# Substitutions in a minibinder against a Finegoldia DUF5067 protein

The target was a DUF5067 domain-containing protein from Finegoldia.

Target sequence: MNKKLALFLLASLMLASCSNKEPKEITAKTDQTESAEISTNSENSGNDKINYFDKENNVVHFRTVNFKINDSKIMKEQYTNENLIKNDYEFENVSADDPVSAQDLVFDQQIEAFQENEKTQIPLDYYQSSDLKNSESGEIKVKKGSKIEGSLYFLLKNNEDYITLKFTGSTGEIGTLKINLK

Starting binder: MSAAVRTVLRRLARWWARTGERRIPDLERDGVTARLVPDPDDPDAAVVYIRRGRERYALRVER

A model of the two together, with the target as the first chain:
């Protein structure tokens, strides 16, 4: 009976849910949204660019972590019967001394999801469900030098507008990814 | 999930496991709203629906 409670699951997840660190970094005037930039045109470090969206490989380089989007798919969720966007990712802690999680990027508004059209932009809710594969994986704290795969889910507000993932680093907005519904 | 959501989930699941009730009133605490819906096919299981700001959850709990 006691072992059937989700208490153990809650305890392990609880360590992951606090976001005490804010992404306060120097605000270098680097870059930018759409990346067209080649390394030499960036005002970033010449070796390891940070605050930079590598659109060709779908890798977001934040200040201390990398977030790579491997796939994004629309699907329906059974409990809410709502459509959602599943984003499969690789998350790497490159240089942060404290363990960090992919969901920290969401709670710190470094990754945001919207549905947009010509006139409106609607923020989407971050979502976890017991019925969704790896939906809690964003809570796992990743140590410096380590990398993990996971999935981030957002609930759609409608079935018409395209989805924008917006990435913000210490320097401001660093890029966006557009995901069409069809 | 945030600490506030986890606290609400833990309290609600513990209360439900202790009381044996099939219906639980909606809960609102610290900006978190939650609703527990028992599984019609499993008397020892339920789904807790939680919202806090831009966070939403549907989490299965068992007693």
């Amino acid at each position: 009976m006691n072992k059937k409670l989700a208490l153990f699951l809650l305890a392990s997840l609880m360590l992951a849910s606090c976001s005490n660190k804010e992404p306060k970094e120097i605000t270098a005037k680097t870059d930018q949204t759409e990346s067209a930039e080649i390394s030499t045109n960036s005002e970033n470090s010449g070796n390891d660019k940070i605050n930079y969206f590598d659109k060709e490989n779908n890798v977001v380089h934040f200040r201390t972590v990398n977030f790579k989007i491997n796939d994004s798919k629309i699907m329906k969720e059974q409990y809410t019967n709502e459509n959602l966007i599943k984003n499969d990712y690789e998350f790497e802690n490159v240089s942060a001394d404290d363990p960090v999680s992919a969901q920290d990027l969401v709670f710190d508004q470094q990754i945001e999801a919207f549905q947009e059209n010509e006139k409106t932009q609607i923020p989407l809710d971050y979502y976890q469900s017991s019925d969704l594969k790896n939906s809690e994986s964003g809570e796992i704290k990743v140590k410096k030098g380590s990398k993990i795969e996971g999935s981030l889910y957002f609930l759609l507000k409608n079935n018409e507008d395209y989805i924008t993932l917006k990435f913000t680093g210490s320097t401001g907005e660093i890029g966006t990814l557009k995901i069409n519904l069809k | 999930m945030s600490a506030a959501v986890r606290t609400v989930l833990r309290r609600l699941a513990r209360w439900w496991a202790r009381t044996g009730e099939r219906r639980i009133p909606d809960l609102e605490r610290d900006g978190v709203t939650a609703r527990l819906v028992p599984d019609p096919d499993d008397p020892d299981a339920a789904v807790v629906y939680i919202r806090r700001g831009r966070e939403r959850y549907a989490l299965r709990v068992e007693r």

All structures and binding effects here are model predictions, and experiments might show something different.

## R56→T/A58→R

Both positions lay in the binder's fourth strand, which paired with the target's backbone at Y126, Q128 and S130. Binder R56 also formed a salt bridge with target E82, while A58 rested against target Y79 and Y127.

The mutant was predicted to show far weaker binding than the starting design. It could not be placed reliably on the target. Removing a salt bridge while crowding a neighbouring site may have disrupted the pairing.

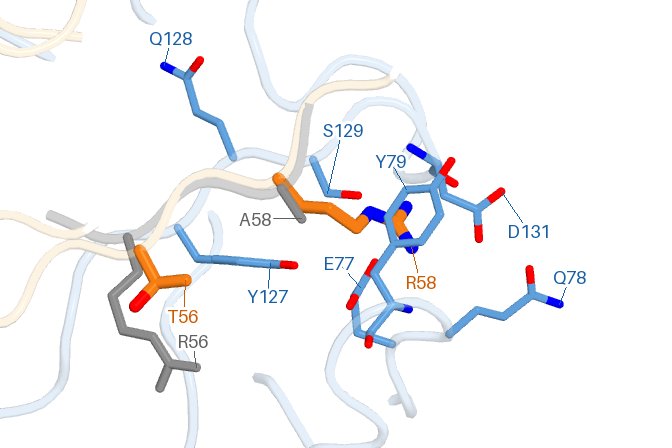
R56→T/A58→R overlaid on the earlier pose near target Y79 and Y127, with old side chains gray, new ones orange and target residues blue. In every panel, a dashed line is a polar contact in that particular model; the text follows the consensus of the predictions, so the two can differ.

## R54→K/E62→A

Binder loop residue R54 touched target P123, formed a salt bridge with D125 and made a backbone hydrogen bond with Y126. Binder E62, in the fourth strand, had no lasting contact.

Relative to the best design so far, this pair made a much poorer predicted binder. The pose changed: K54 met target Q109 and approached the like-charged K166, while A62 grazed target A6. Lysine may not have replaced arginine's broad guanidinium group, though neither substitution was isolated.

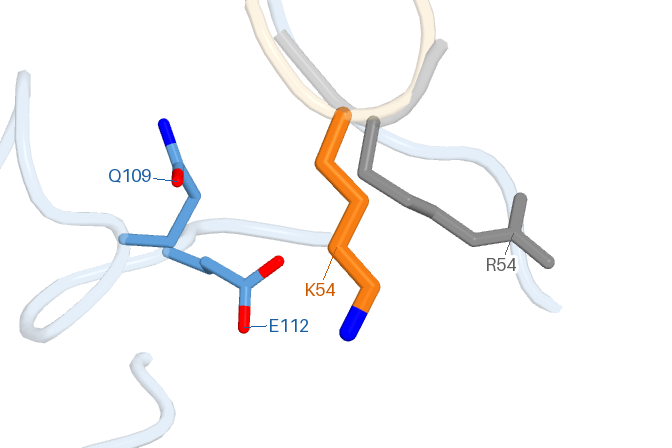
R54→K near target Q109 and E112, with the old binder overlaid on the new pose.

## S2→R/A58→H

Binder S2, near the N-terminus, only brushed target F107, whereas A58 lay against target Y79 and Y127.

Under these substitutions, predicted affinity moved downward. R2 leaned on F107 and H58 hydrogen-bonded to Y127, but the pose shifted and binder Y49 lost target Y79. The larger histidine may have displaced a useful neighbouring contact.

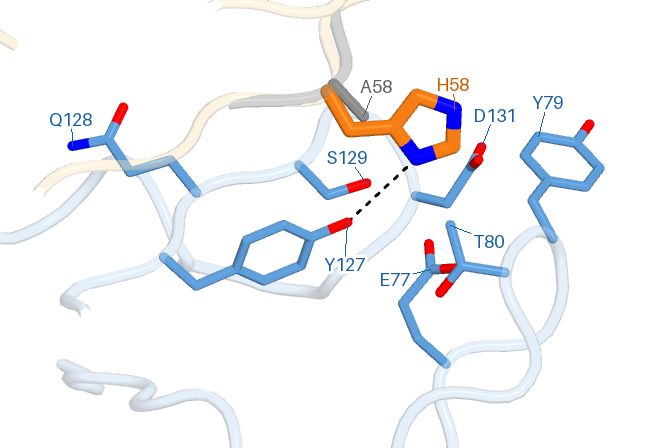
A58→H near target Y79 and Y127, with the old binder overlaid on the new pose.

## Y49→F/L59→Y

Binder Y49, in the third strand, touched target Y79, and L59, in the fourth, touched target S129.

According to the prediction, the pair made the binder better at holding the target, and it became the best design so far. In a shifted pose, F49 kept Y79 and reached F8 and A11 on a target helix. Y59 hydrogen-bonded to target Q128 and E136, and binder D39 gained a salt bridge with target K4. Dropping a hydroxyl plausibly suited the nonpolar patch and adding one suited the polar patch, but their contributions could not be separated.

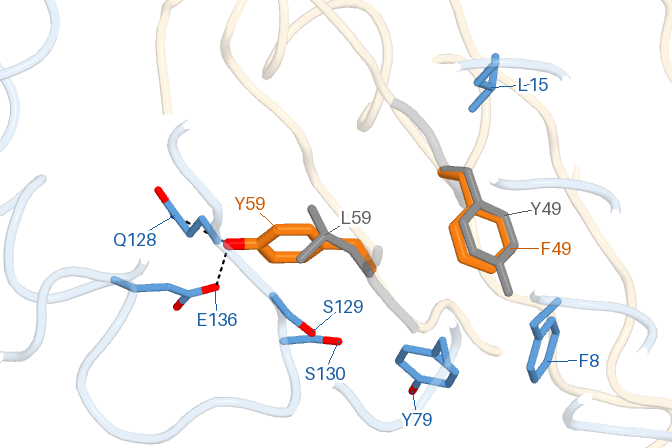
Y49→F/L59→Y near target F8, Y79, Q128 and E136, with the old binder overlaid on the new pose.

## A58→F

Binder A58 sat against target Y79 and Y127, its backbone bonded to Q128, S129 and S130.

The variant was expected to bind far more weakly than the best design so far. F58 touched both tyrosines, but the pose shifted and binder V47 and F49 both lost Y79. The site probably lacked room for a ring, however well it matched its aromatic neighbours chemically.

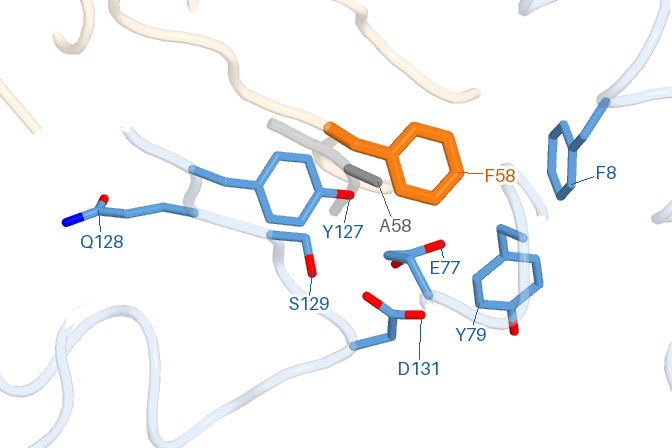
A58→F among target Y79, Y127 and S129.

## P25→V

Binder P25, in the first strand, had no persistent contact with the target.

Relative to the best design so far, valine made a better predicted binder, and it was carried forward alongside F49 and Y59. V25 also stayed clear of the target, although binder T33 gained contact with target L15. Valine suits strands better than proline, which lacks a backbone hydrogen-bond donor, so the benefit may have come through the binder's fold.

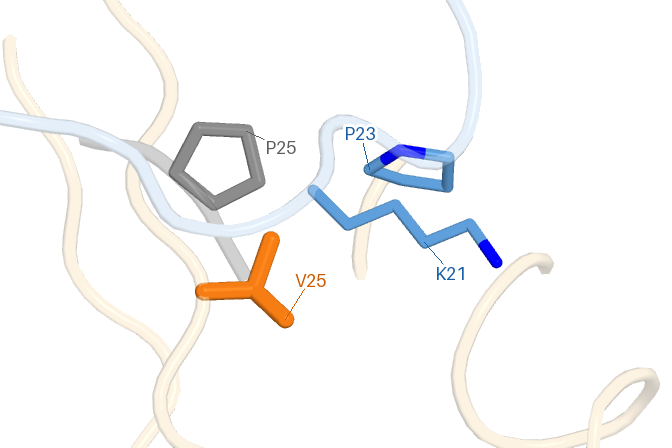
P25→V with target K21 and P23, the old binder overlaid on the new pose.

## A58→R

The methyl group of binder A58 still lay against target Y79 and Y127.

With arginine there, computed affinity fell. R58 formed salt bridges with target E77 and D131, but lost Y127, and the binder adopted a different pose. Complementary charge apparently did not compensate for the extra bulk.

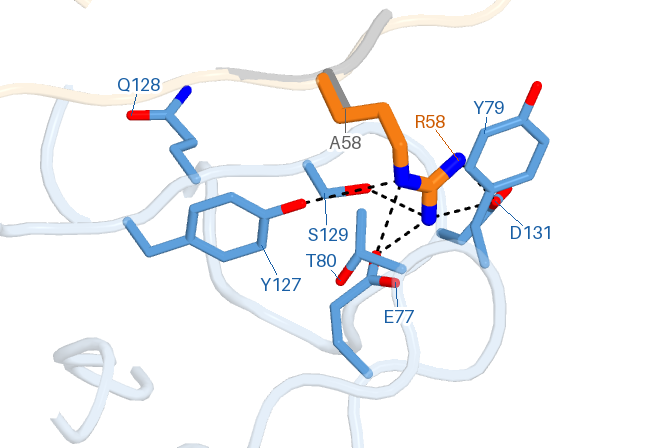
A58→R near target E77 and D131, with the old binder overlaid on the new pose.

## D26→E/A58→N

Binder D26, in the first strand, had no stable contact, while A58 adjoined the two target tyrosines.

According to the prediction, the binder was no better or worse at holding the target, and the pair was not kept. E26 remained uninvolved. N58 retained both tyrosines and hydrogen-bonded to target E77 and Y127. Asparagine was probably compact enough to fit, with its new bonds perhaps only replacing bonds to water.

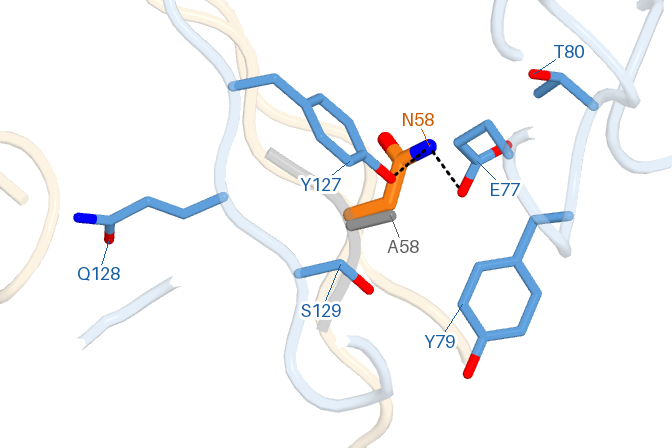
A58→N beside target E77, Y79 and Y127.

## E21→K

Binder E21 occupied a loop and made no regular contact with the target.

The mutant was predicted to bind on par with the best design so far and was set aside. The lysine found no partner either, which likely explained the tolerance of a reversed charge. Binder T33 lost target L15, suggesting that this contact mattered little.

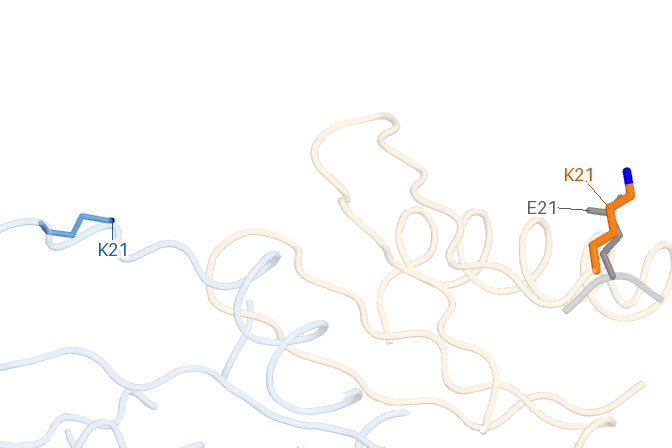
Binder E21→K, shown with target K21.

## E55→D/R60→K

In the binder's fourth strand, E55 lay against target F107 and Y126, and R60 made a backbone hydrogen bond to target S130.

Compared with the best design so far, these conservative substitutions gave a poorer predicted binder. K60 kept its bond, but D55 no longer reached F107, and binder Y57 lost Y126. Aspartate may have been too short, although an effect of K60 could not be excluded.

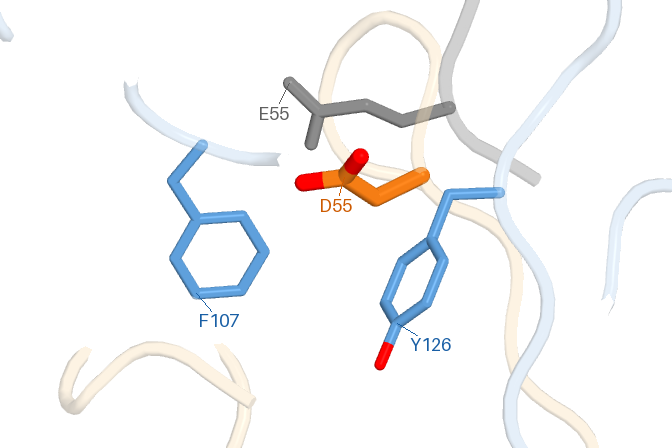
E55→D beside target F107 and Y126.

## L27→H/E28→D

Neither L27 nor E28, both in the binder's first strand, engaged the target consistently.

Under this pair, predicted affinity stayed about level, and the substitutions were dropped. H27 found no partner and D28 only skimmed target C18, so both positions seemed peripheral.

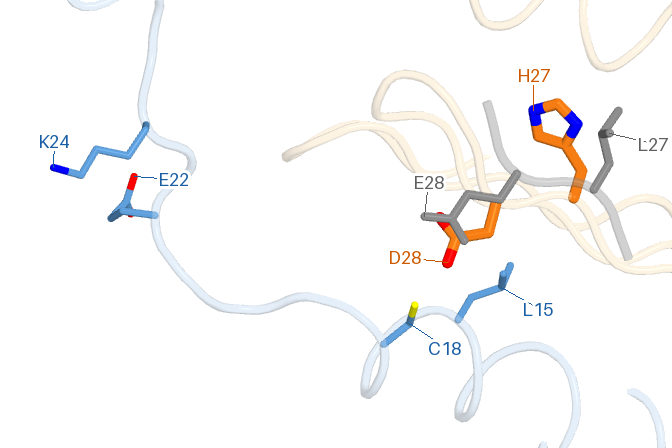
L27→H/E28→D with target L15, C18, E22 and K24.

## F49→L

The ring of binder F49 contacted target F8, A11, S12 and Y79.

According to the prediction, leucine made the binder worse at holding the target. L49 retained only A11, and binder D41 lost its salt bridge with target K4. Hydrophobicity alone seemed insufficient, as leucine did not span the gap between the helix and Y79.

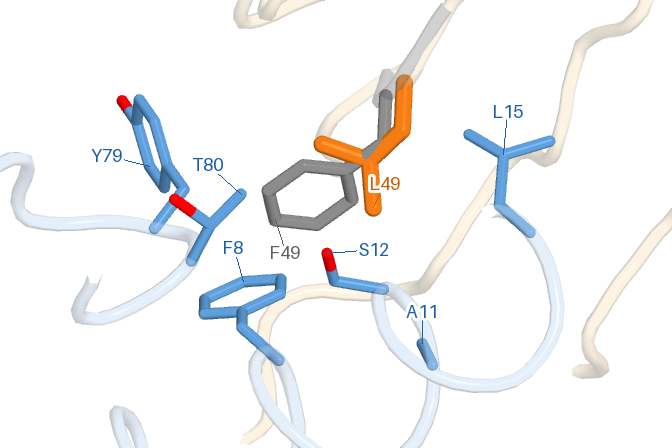
F49→L among target F8, A11, S12 and Y79.

## I24→L/T33→I

Binder loop residue I24 grazed target L7, and T33, in the second strand, rested on target L15.

The variant was expected to bind about as well as the best design so far and was not adopted. L24 lost its faint contact, while I33 stayed on L15. A more hydrophobic side chain apparently added little there.

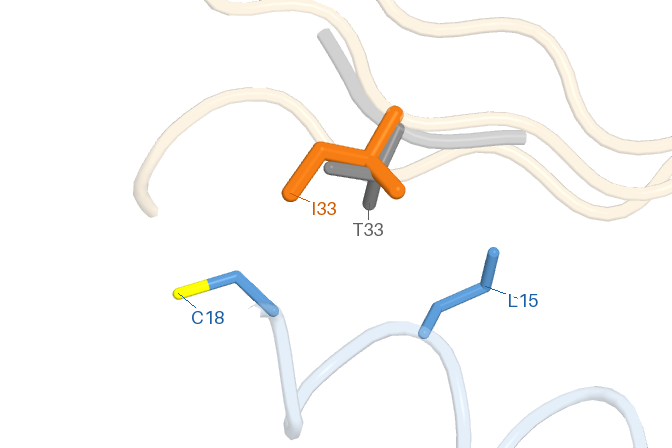
T33→I near target L15 and C18.

## R11→N/E55→V

R11, in the binder's helix, had no sustained target contact, while binder E55 touched target F107 and Y126.

Relative to the best design so far, the pair made a far poorer predicted binder. V55 kept both aromatic partners and N11 had none, but binder M1 lost backbone hydrogen bonds to target Q103 and Q128. The local contacts did not explain so large a drop. Asparagine may have unsettled the helix, or glutamate's length and charge may have mattered.

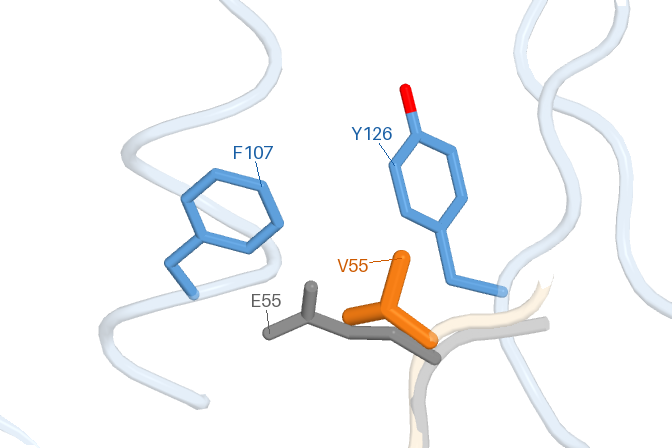
E55→V beside target F107 and Y126.

## E55→W/R56→N

Binder E55 adjoined target F107 and Y126. Binder R56 formed a salt bridge with target E82 and touched D125 and L155.

Under these substitutions, predicted affinity moved sharply downward. The pose shifted, with W55 additionally reaching target Q103 and V106. N56 preserved the backbone pairing but lost E82 and D125. Losing a positive charge beside these acids was a plausible cause, as was tryptophan's bulk.

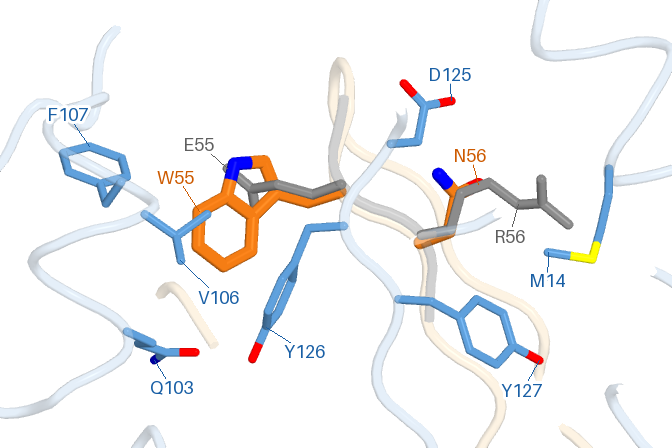
E55→W/R56→N near target Q103, F107, D125 and Y126.

## A3→N/R51→K

Binder A3, in the helix, had no lasting contact, and R51, in the third strand, formed a salt bridge with target D125.

According to the prediction, the binder held the target about as well as before, and the pair was not retained. N3 found no partner, while K51 left D125 for target L15. That salt bridge therefore appeared dispensable or replaceable.

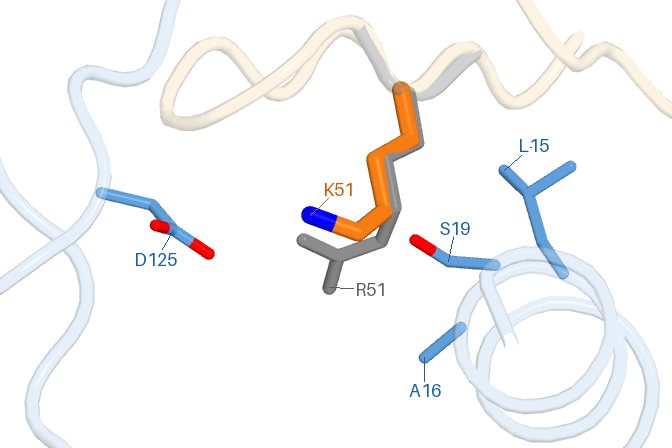
R51→K near target L15 and D125.

## What the predictions favored

The best design overall carried P25→V/Y49→F/L59→Y. It was predicted to bind far better than the start, with a confidently modelled interface.

Final binder: MSAAVRTVLRRLARWWARTGERRIVDLERDGVTARLVPDPDDPDAAVVFIRRGRERYAYRVER

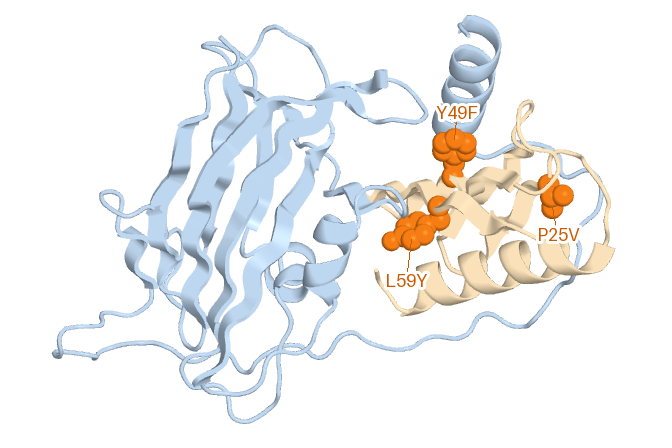
The final complex, with the target pale blue, the binder pale orange and the substituted side chains as orange spheres.

The predictions favored a binder whose residues 54 to 60 ran along target Y126 to S130, paired backbone to backbone. Binder position 58 needed a compact side chain: alanine served and asparagine was tolerated, whereas mutants with histidine, phenylalanine or arginine fared worse. Phenylalanine at 49 bridged the target's F8 helix and Y79, and its companion, tyrosine at 59, offered hydrogen bonds to target Q128 and E136. Away from the interface, strand-friendly valine was preferred to proline at 25.

Binder R54, E55 and R56, facing target P123, F107 and E82 respectively, seemed best left alone, although each was only changed alongside another substitution. The main things to avoid were bulk at 58, replacing the ring at 49 with leucine, and trusting added contacts that came at the expense of existing ones.